Biochemist: The starting design is a 68-residue minibinder against tyrosine-protein kinase Lck-like 3 from Homarus americanus. How does it sit?

Target: MTSPVQLNNISHNSSSSTTSTSGGTDLPQLTWDSLRLVRNVGAGAFGVSHHGQLTLGNGDVTEVVVKILHTGKANTKEARVLHELAGAGGAPLLYGVTTEPHAIVMQYCQGVRLDSFLSCFKYDVHHRQKAYDATRVALAEFHAAGYAHMDLHAFNIIIDTSTSPYTCHLIDVGISERIWPNDDWC

Starting design: MRRRRRGMILTPEEAPAGIEFVMILRKNPGLSPREVKRILREEFGIESDDEELFQHYRMLLERARAKA

Structural biologist: All structures and binding outcomes here are computed, not measured. In binder helix 1, Ile19 nestles among target Leu114, Tyr132, Ala154 and Ile157. In helix 3, Arg63 and Lys67 form salt bridges with target Asp151 and Asp172. The binder's opening loop lies along target Ile179 and Trp185. Each round edits the reference, the best design so far.

Biochemist: Does binding drop with p.Glu13Trp + p.Ile19Leu + p.Leu60Arg + p.Ala64Asn?

Structural biologist: Yes, predicted binding drops sharply. Besides reshaping helix 1, these edits replace helix 3 side chains that meet target Asp151, His153 and Phe155. No reliable pose emerges, and no single edit can be blamed.

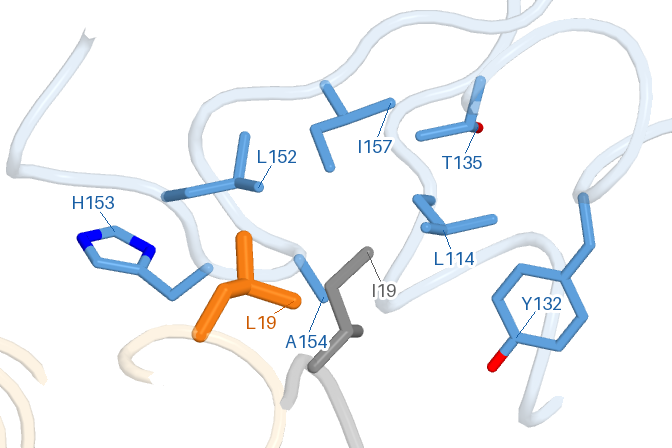
p.Ile19Leu overlaid on the reference pose near target Leu114, Tyr132 and Ile157, with the old side chain gray, the new orange and target residues blue. Throughout, dashed lines are the polar contacts of just the one model drawn; the text goes by what most predictions agree on, which may be fewer bonds.

Biochemist: How does p.Glu13Leu rank against the reference?

Structural biologist: Far below it in predicted binding. Binder Glu13, in helix 1, only grazes target Arg136, and the variant cannot be placed confidently. A negative charge near that arginine may matter.

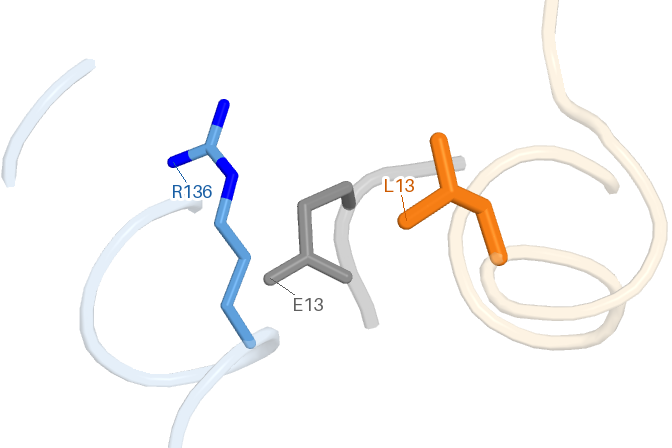
p.Glu13Leu overlaid on the reference pose beside target Arg136.

Biochemist: Does p.Ile19Pro make the binder less sticky?

Structural biologist: Yes, much less sticky in the prediction, with no dependable pose. Proline probably disrupts helix 1 while removing the bulk that fits against target Leu114 and Ile157.

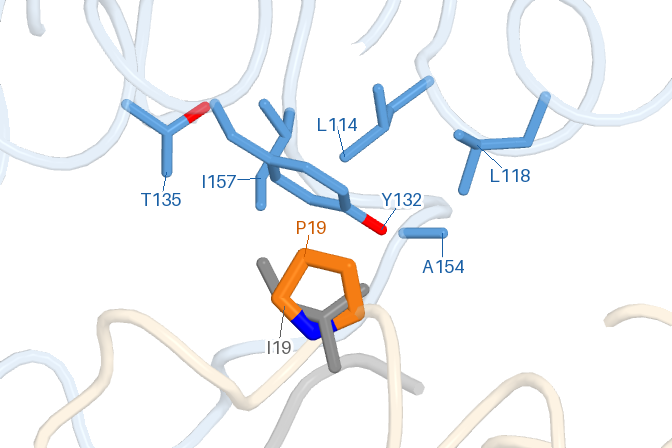
p.Ile19Pro overlaid on the reference pose among target Leu114, Tyr132 and Ile157.

Biochemist: Is the target bound less tightly after p.Met23Glu?

Structural biologist: No, more tightly, as modelled, and this becomes the reference. Both side chains reach from helix 1 to target Ala154. Glutamate may suit polar surroundings better, but the unchanged contact does not explain the gain.

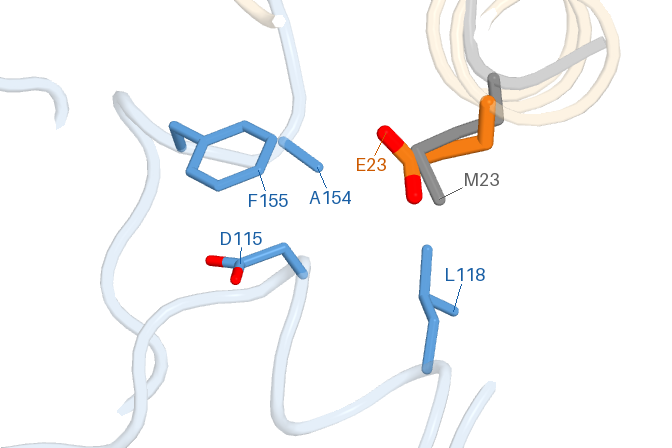
p.Met23Glu with target Asp115, Leu118, Ala154 and Phe155.

Biochemist: Does the binder attach better after p.Arg3Asn?

Structural biologist: No, it is predicted to attach far less well. Arg3, in the binder's opening loop, brushes target Cys186; asparagine finds no lasting partner, though binder Lys67 gains contact with target His153. Losing positive charge near target Asp184 might contribute.

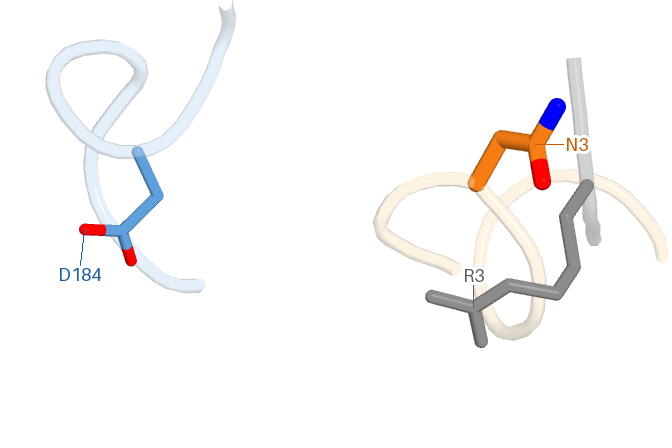
p.Arg3Asn near target Asp184.

Biochemist: Might p.Val22Gln bind more poorly?

Structural biologist: Yes, much poorer binding is expected. Valine in helix 1 skims target His153, whereas glutamine rests against it and hydrogen-bonds to the target's Leu152 backbone. Binder Ile9 gains target Met150, but binder Arg63 loses target Ile175. The new bond may not repay stripping water from the amide.

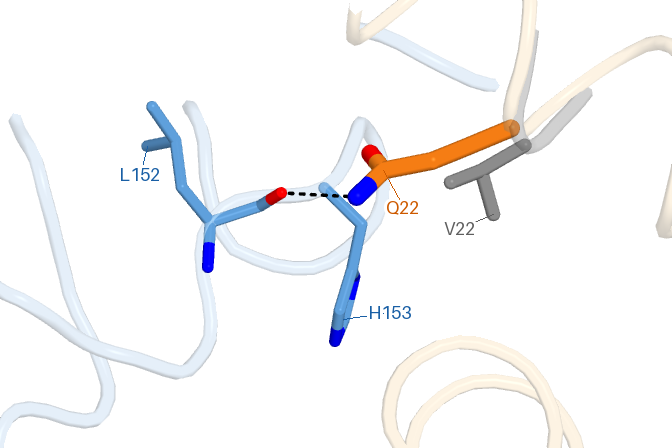
p.Val22Gln beside target Leu152 and His153.

Biochemist: Does binding drop with p.Pro12Asn + p.Glu20Gln + p.Ala64Leu + p.Lys67Tyr?

Structural biologist: Yes, computed binding drops steeply, leaving the pose uncertain. In the reference, binder Pro12 meets target Leu139, binder Glu20 hydrogen-bonds to target Tyr132, and binder Ala64 fits against target His153. Tyrosine also cannot keep Lys67's salt bridge to target Asp172. Any of these edits could be responsible.

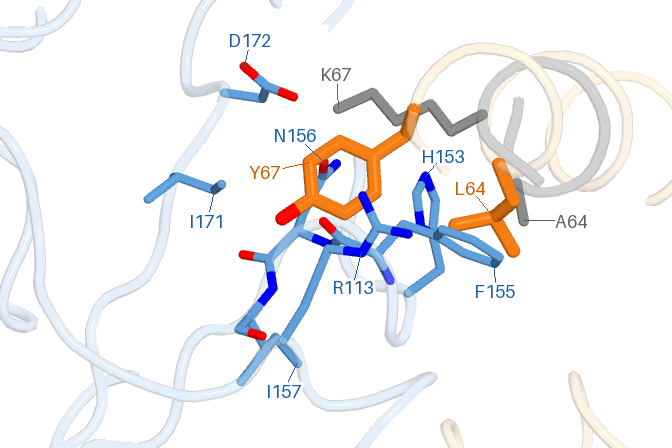
p.Ala64Leu + p.Lys67Tyr overlaid on the reference pose near target His153, Phe155 and Asp172.

Biochemist: Where does p.Arg26Val rank?

Structural biologist: Far below the reference in modelled binding, without a trustworthy pose. Binder Arg26 stretches from helix 1 to target Phe155. Valine is probably too short for that, and it favors helices less.

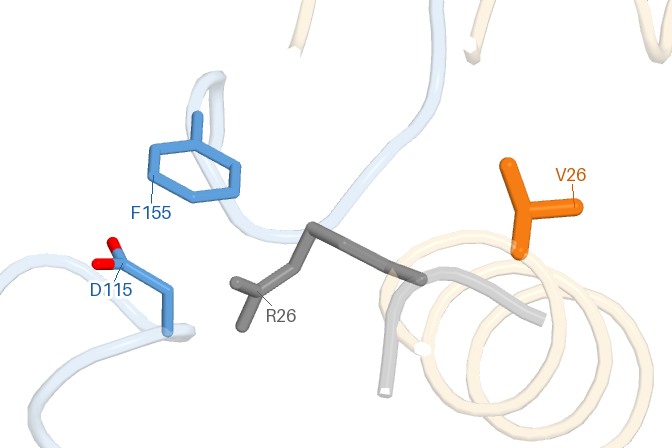
p.Arg26Val overlaid on the reference pose near target Asp115 and Phe155.

Biochemist: Is the binder less sticky with p.Arg6Pro?

Structural biologist: Yes, far less sticky by prediction. Binder Arg6, in the opening loop, has no regular target partner, and the variant has no reliable placement. The contacts leave this loss unexplained.

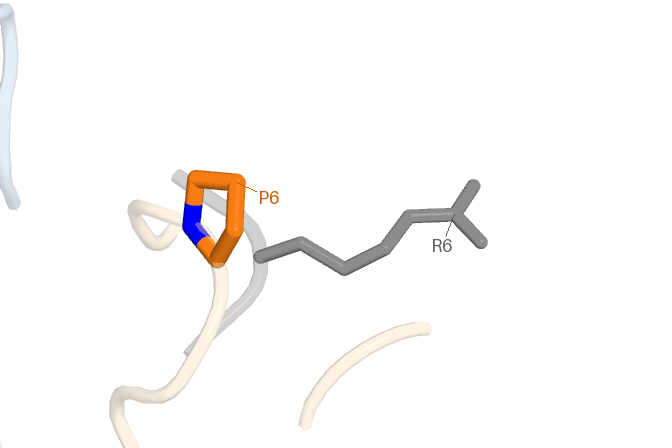
p.Arg6Pro overlaid on the reference pose, with no target residue close enough to draw.

Biochemist: Is the target held less tightly after p.Arg6Tyr?

Structural biologist: Yes, much less tightly, as computed. Neither side chain engages the target consistently. Binder Arg3 gains target Asp184, but binder Arg26 and Arg63 lose target Phe155 and Ile175 respectively, suggesting an indirect effect.

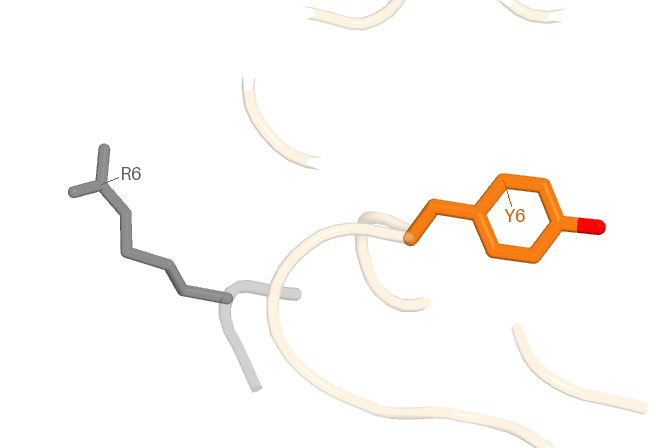
p.Arg6Tyr, with the old binder overlaid on the new pose and no target residue close enough to draw.

Biochemist: Does p.Glu20Trp help the binder attach?

Structural biologist: No, predicted attachment is far worse. Tryptophan in helix 1 touches target Leu114, Leu118, Ala131 and Tyr132, but glutamate's hydrogen bond to Tyr132 disappears. The pose shifts and, despite new contacts elsewhere, binder Ile19 loses target Leu114 and Ala154. The large ring seems to displace its neighbor.

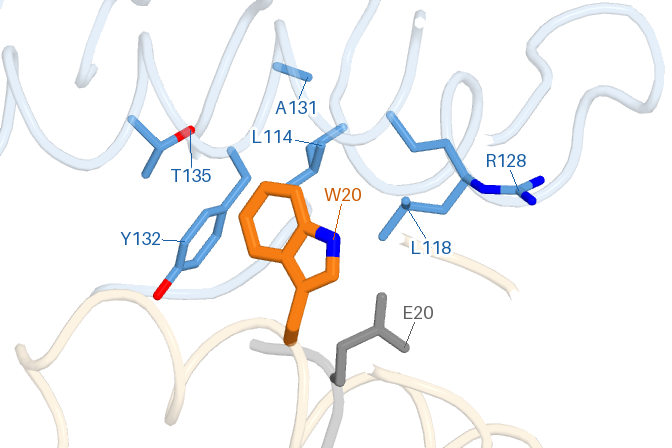
p.Glu20Trp among target Leu114, Leu118, Ala131 and Tyr132.

Biochemist: Might p.Ala15Ile weaken binding?

Structural biologist: No, similar binding is expected, so the reference stays. Alanine in helix 1 scarcely reaches target Leu139 and Leu152; isoleucine contacts target Tyr132, Thr135, Arg136 and Leu139, and its backbone hydrogen-bonds to Arg136. However, binder Pro16 loses target Arg136 and binder Ile19 loses target Leu114, perhaps cancelling the gain.

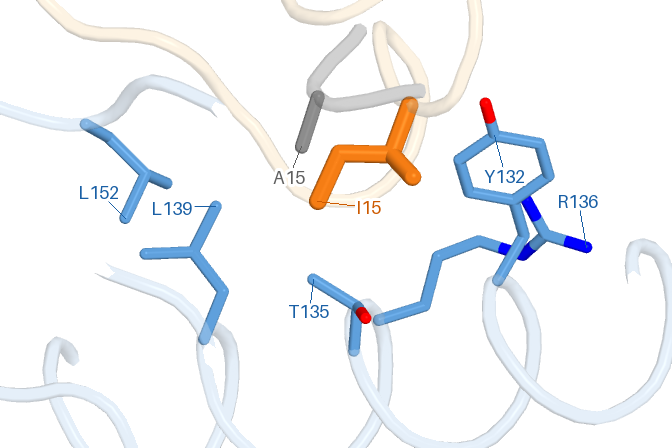
p.Ala15Ile among target Tyr132, Thr135, Arg136 and Leu139.

Biochemist: Does binding drop with p.Pro16Ile?

Structural biologist: No, predicted binding climbs, and the edit joins p.Met23Glu in the reference. Isoleucine keeps proline's partners, target Tyr132 and Arg136, and may fit them better or steady helix 1. Binder Lys27 gains a hydrogen bond to target Ser119 and binder Ile9 reaches target Ile179, while binder Pro12 loses target Ala140.

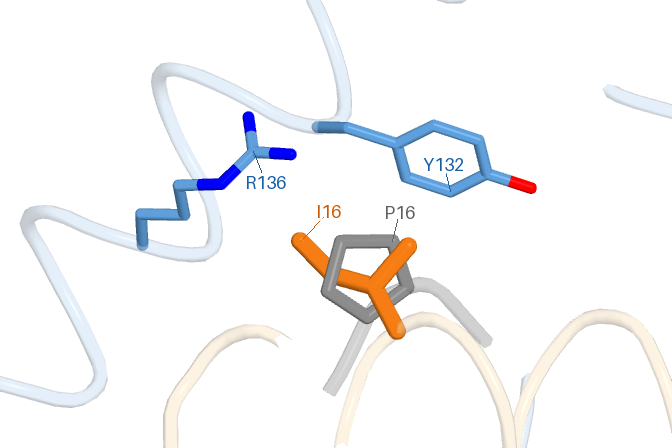
p.Pro16Ile beside target Tyr132 and Arg136.

Biochemist: How does p.Leu10Val compare?

Structural biologist: Level with the reference in computed binding, and it is not kept. Leucine in the opening loop lightly touches target Leu139 and His143; the shorter valine has no persistent contact. Nearby contacts reshuffle without apparent benefit.

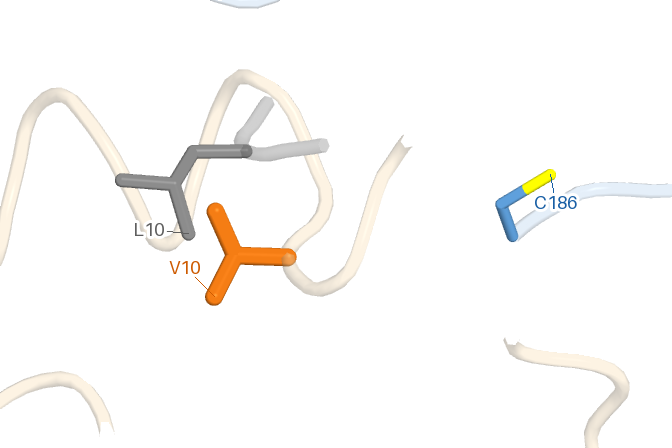
p.Leu10Val near target Cys186.

Biochemist: Does the binder attach better after p.Arg6Pro + p.Ile9Lys + p.Ile39Glu + p.Phe44Tyr?

Structural biologist: Yes, it is predicted to attach better, and all four edits enter the reference. In the binder's loop, Lys9 keeps target Ile179 and trades target Trp185 for His143, while Pro6 gives up a faint contact with target Met150. In helix 2, position 39 stays off the target and Tyr44 now grazes target Tyr132 and Arg136. Binder Arg63 gains a hydrogen bond to the target's Met150 backbone but loses packing against Asp151 and Ile175. No edit earns individual credit, and p.Arg6Pro alone fares badly on an earlier reference, so context seems important.

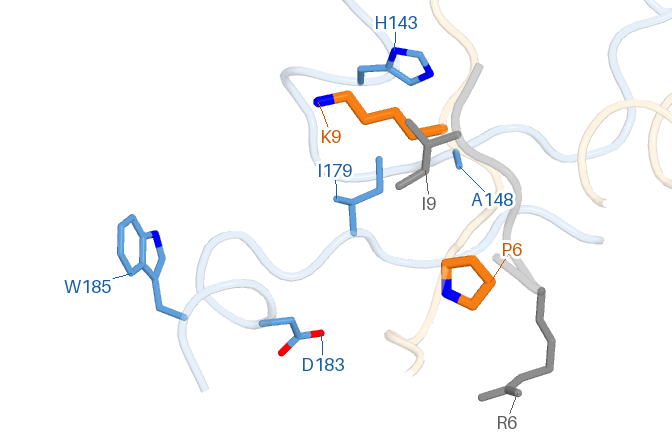
p.Arg6Pro + p.Ile9Lys with target His143, Ile179 and Trp185.

Biochemist: Might p.Glu23Lys bind more poorly?

Structural biologist: Yes, poorer binding is expected. Binder Glu23 lies against target Asp115 and Ala154, whereas lysine meets target Leu93 in a different pose. Simple charge pairing does not explain this, since Asp115 ought to welcome lysine.

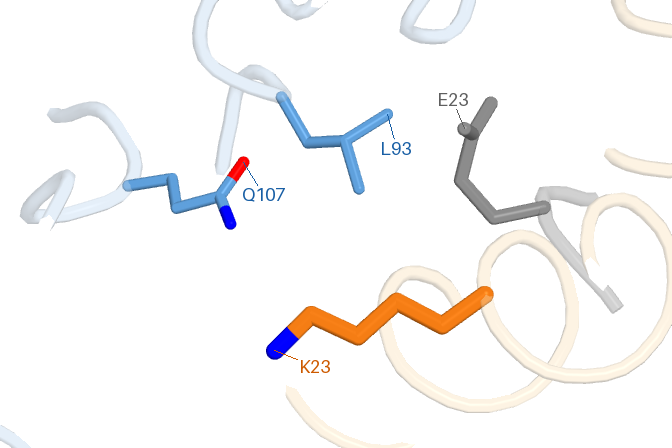
p.Glu23Lys near target Leu93 and Gln107, with the old binder overlaid on the new pose.

Biochemist: Does binding drop with p.Ala15Tyr + p.Ile16Met + p.Glu20Leu + p.Arg63Tyr?

Structural biologist: Yes, modelled binding falls heavily, and no convincing pose remains. The edits remove the groups that hydrogen-bond to target Tyr132 and pair with target Asp151, while reshaping helix 1 beside target Arg136 and Leu139. Their effects cannot be separated.

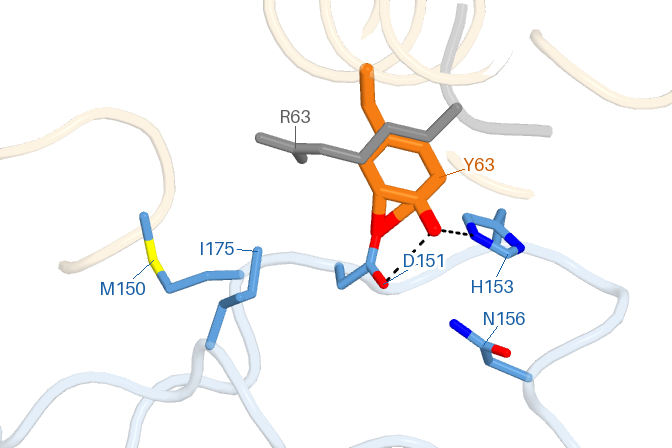
p.Arg63Tyr with target Met150, Asp151 and Ile175.

Biochemist: How does p.Ile19Glu rank?

Structural biologist: Far below the reference in predicted binding. Isoleucine sits against target Leu114 and Ile157. In a different pose, glutamate hydrogen-bonds to target His143 and the backbones of His149 and Met150. The hydrophobic patch probably cannot accommodate a charge.

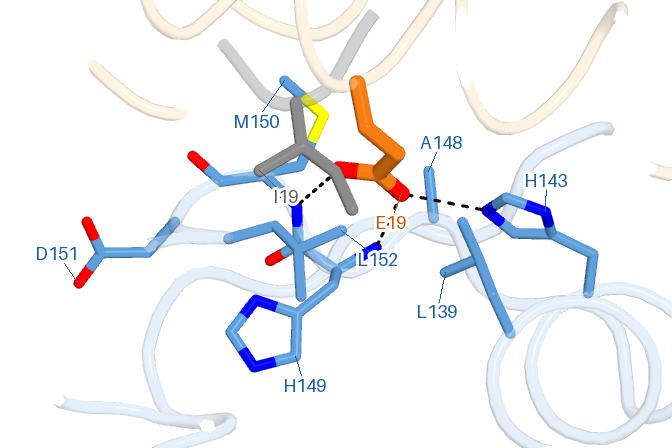
p.Ile19Glu near target His143, His149 and Met150, with the old binder overlaid on the new pose.

Biochemist: Which design is best overall?

Structural biologist: The one carrying p.Arg6Pro + p.Ile9Lys + p.Pro16Ile + p.Met23Glu + p.Ile39Glu + p.Phe44Tyr. Its predicted binding is far better than the starting design's, with a confidently modelled interface.

Final design: MRRRRPGMKLTPEEAIAGIEFVEILRKNPGLSPREVKRELREEYGIESDDEELFQHYRMLLERARAKA

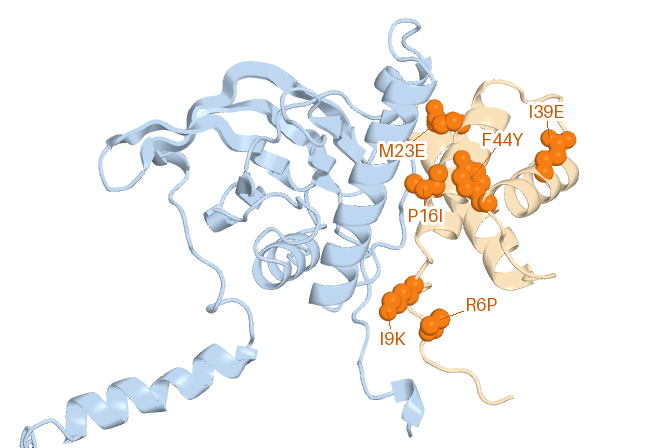
The final complex, with the target pale blue, the binder pale orange and side chains that differ from the start as orange spheres.

Biochemist: What does this target want from a binder?

Structural biologist: On binder helix 1, the predictions favor isoleucine at 16 against target Tyr132 and Arg136, and at 19 against target Leu114 and Ile157. They favor glutamate at 13 to pair with target Arg136, at 20 to hydrogen-bond to target Tyr132, and at 23 beside target Ala154, plus a long arginine at 26 reaching target Phe155.

On helix 3, the best design keeps small Ala64 beside target His153, with positive Arg63 and Lys67 facing target Asp151 and Asp172, though no round isolates these positions.

The predictions disfavor proline or glutamate at binder position 19, tryptophan at 20, glutamine at 22 and lysine at 23. Even loop arginines with little target contact can be costly to replace, and extra contacts tend not to help when they displace existing ones.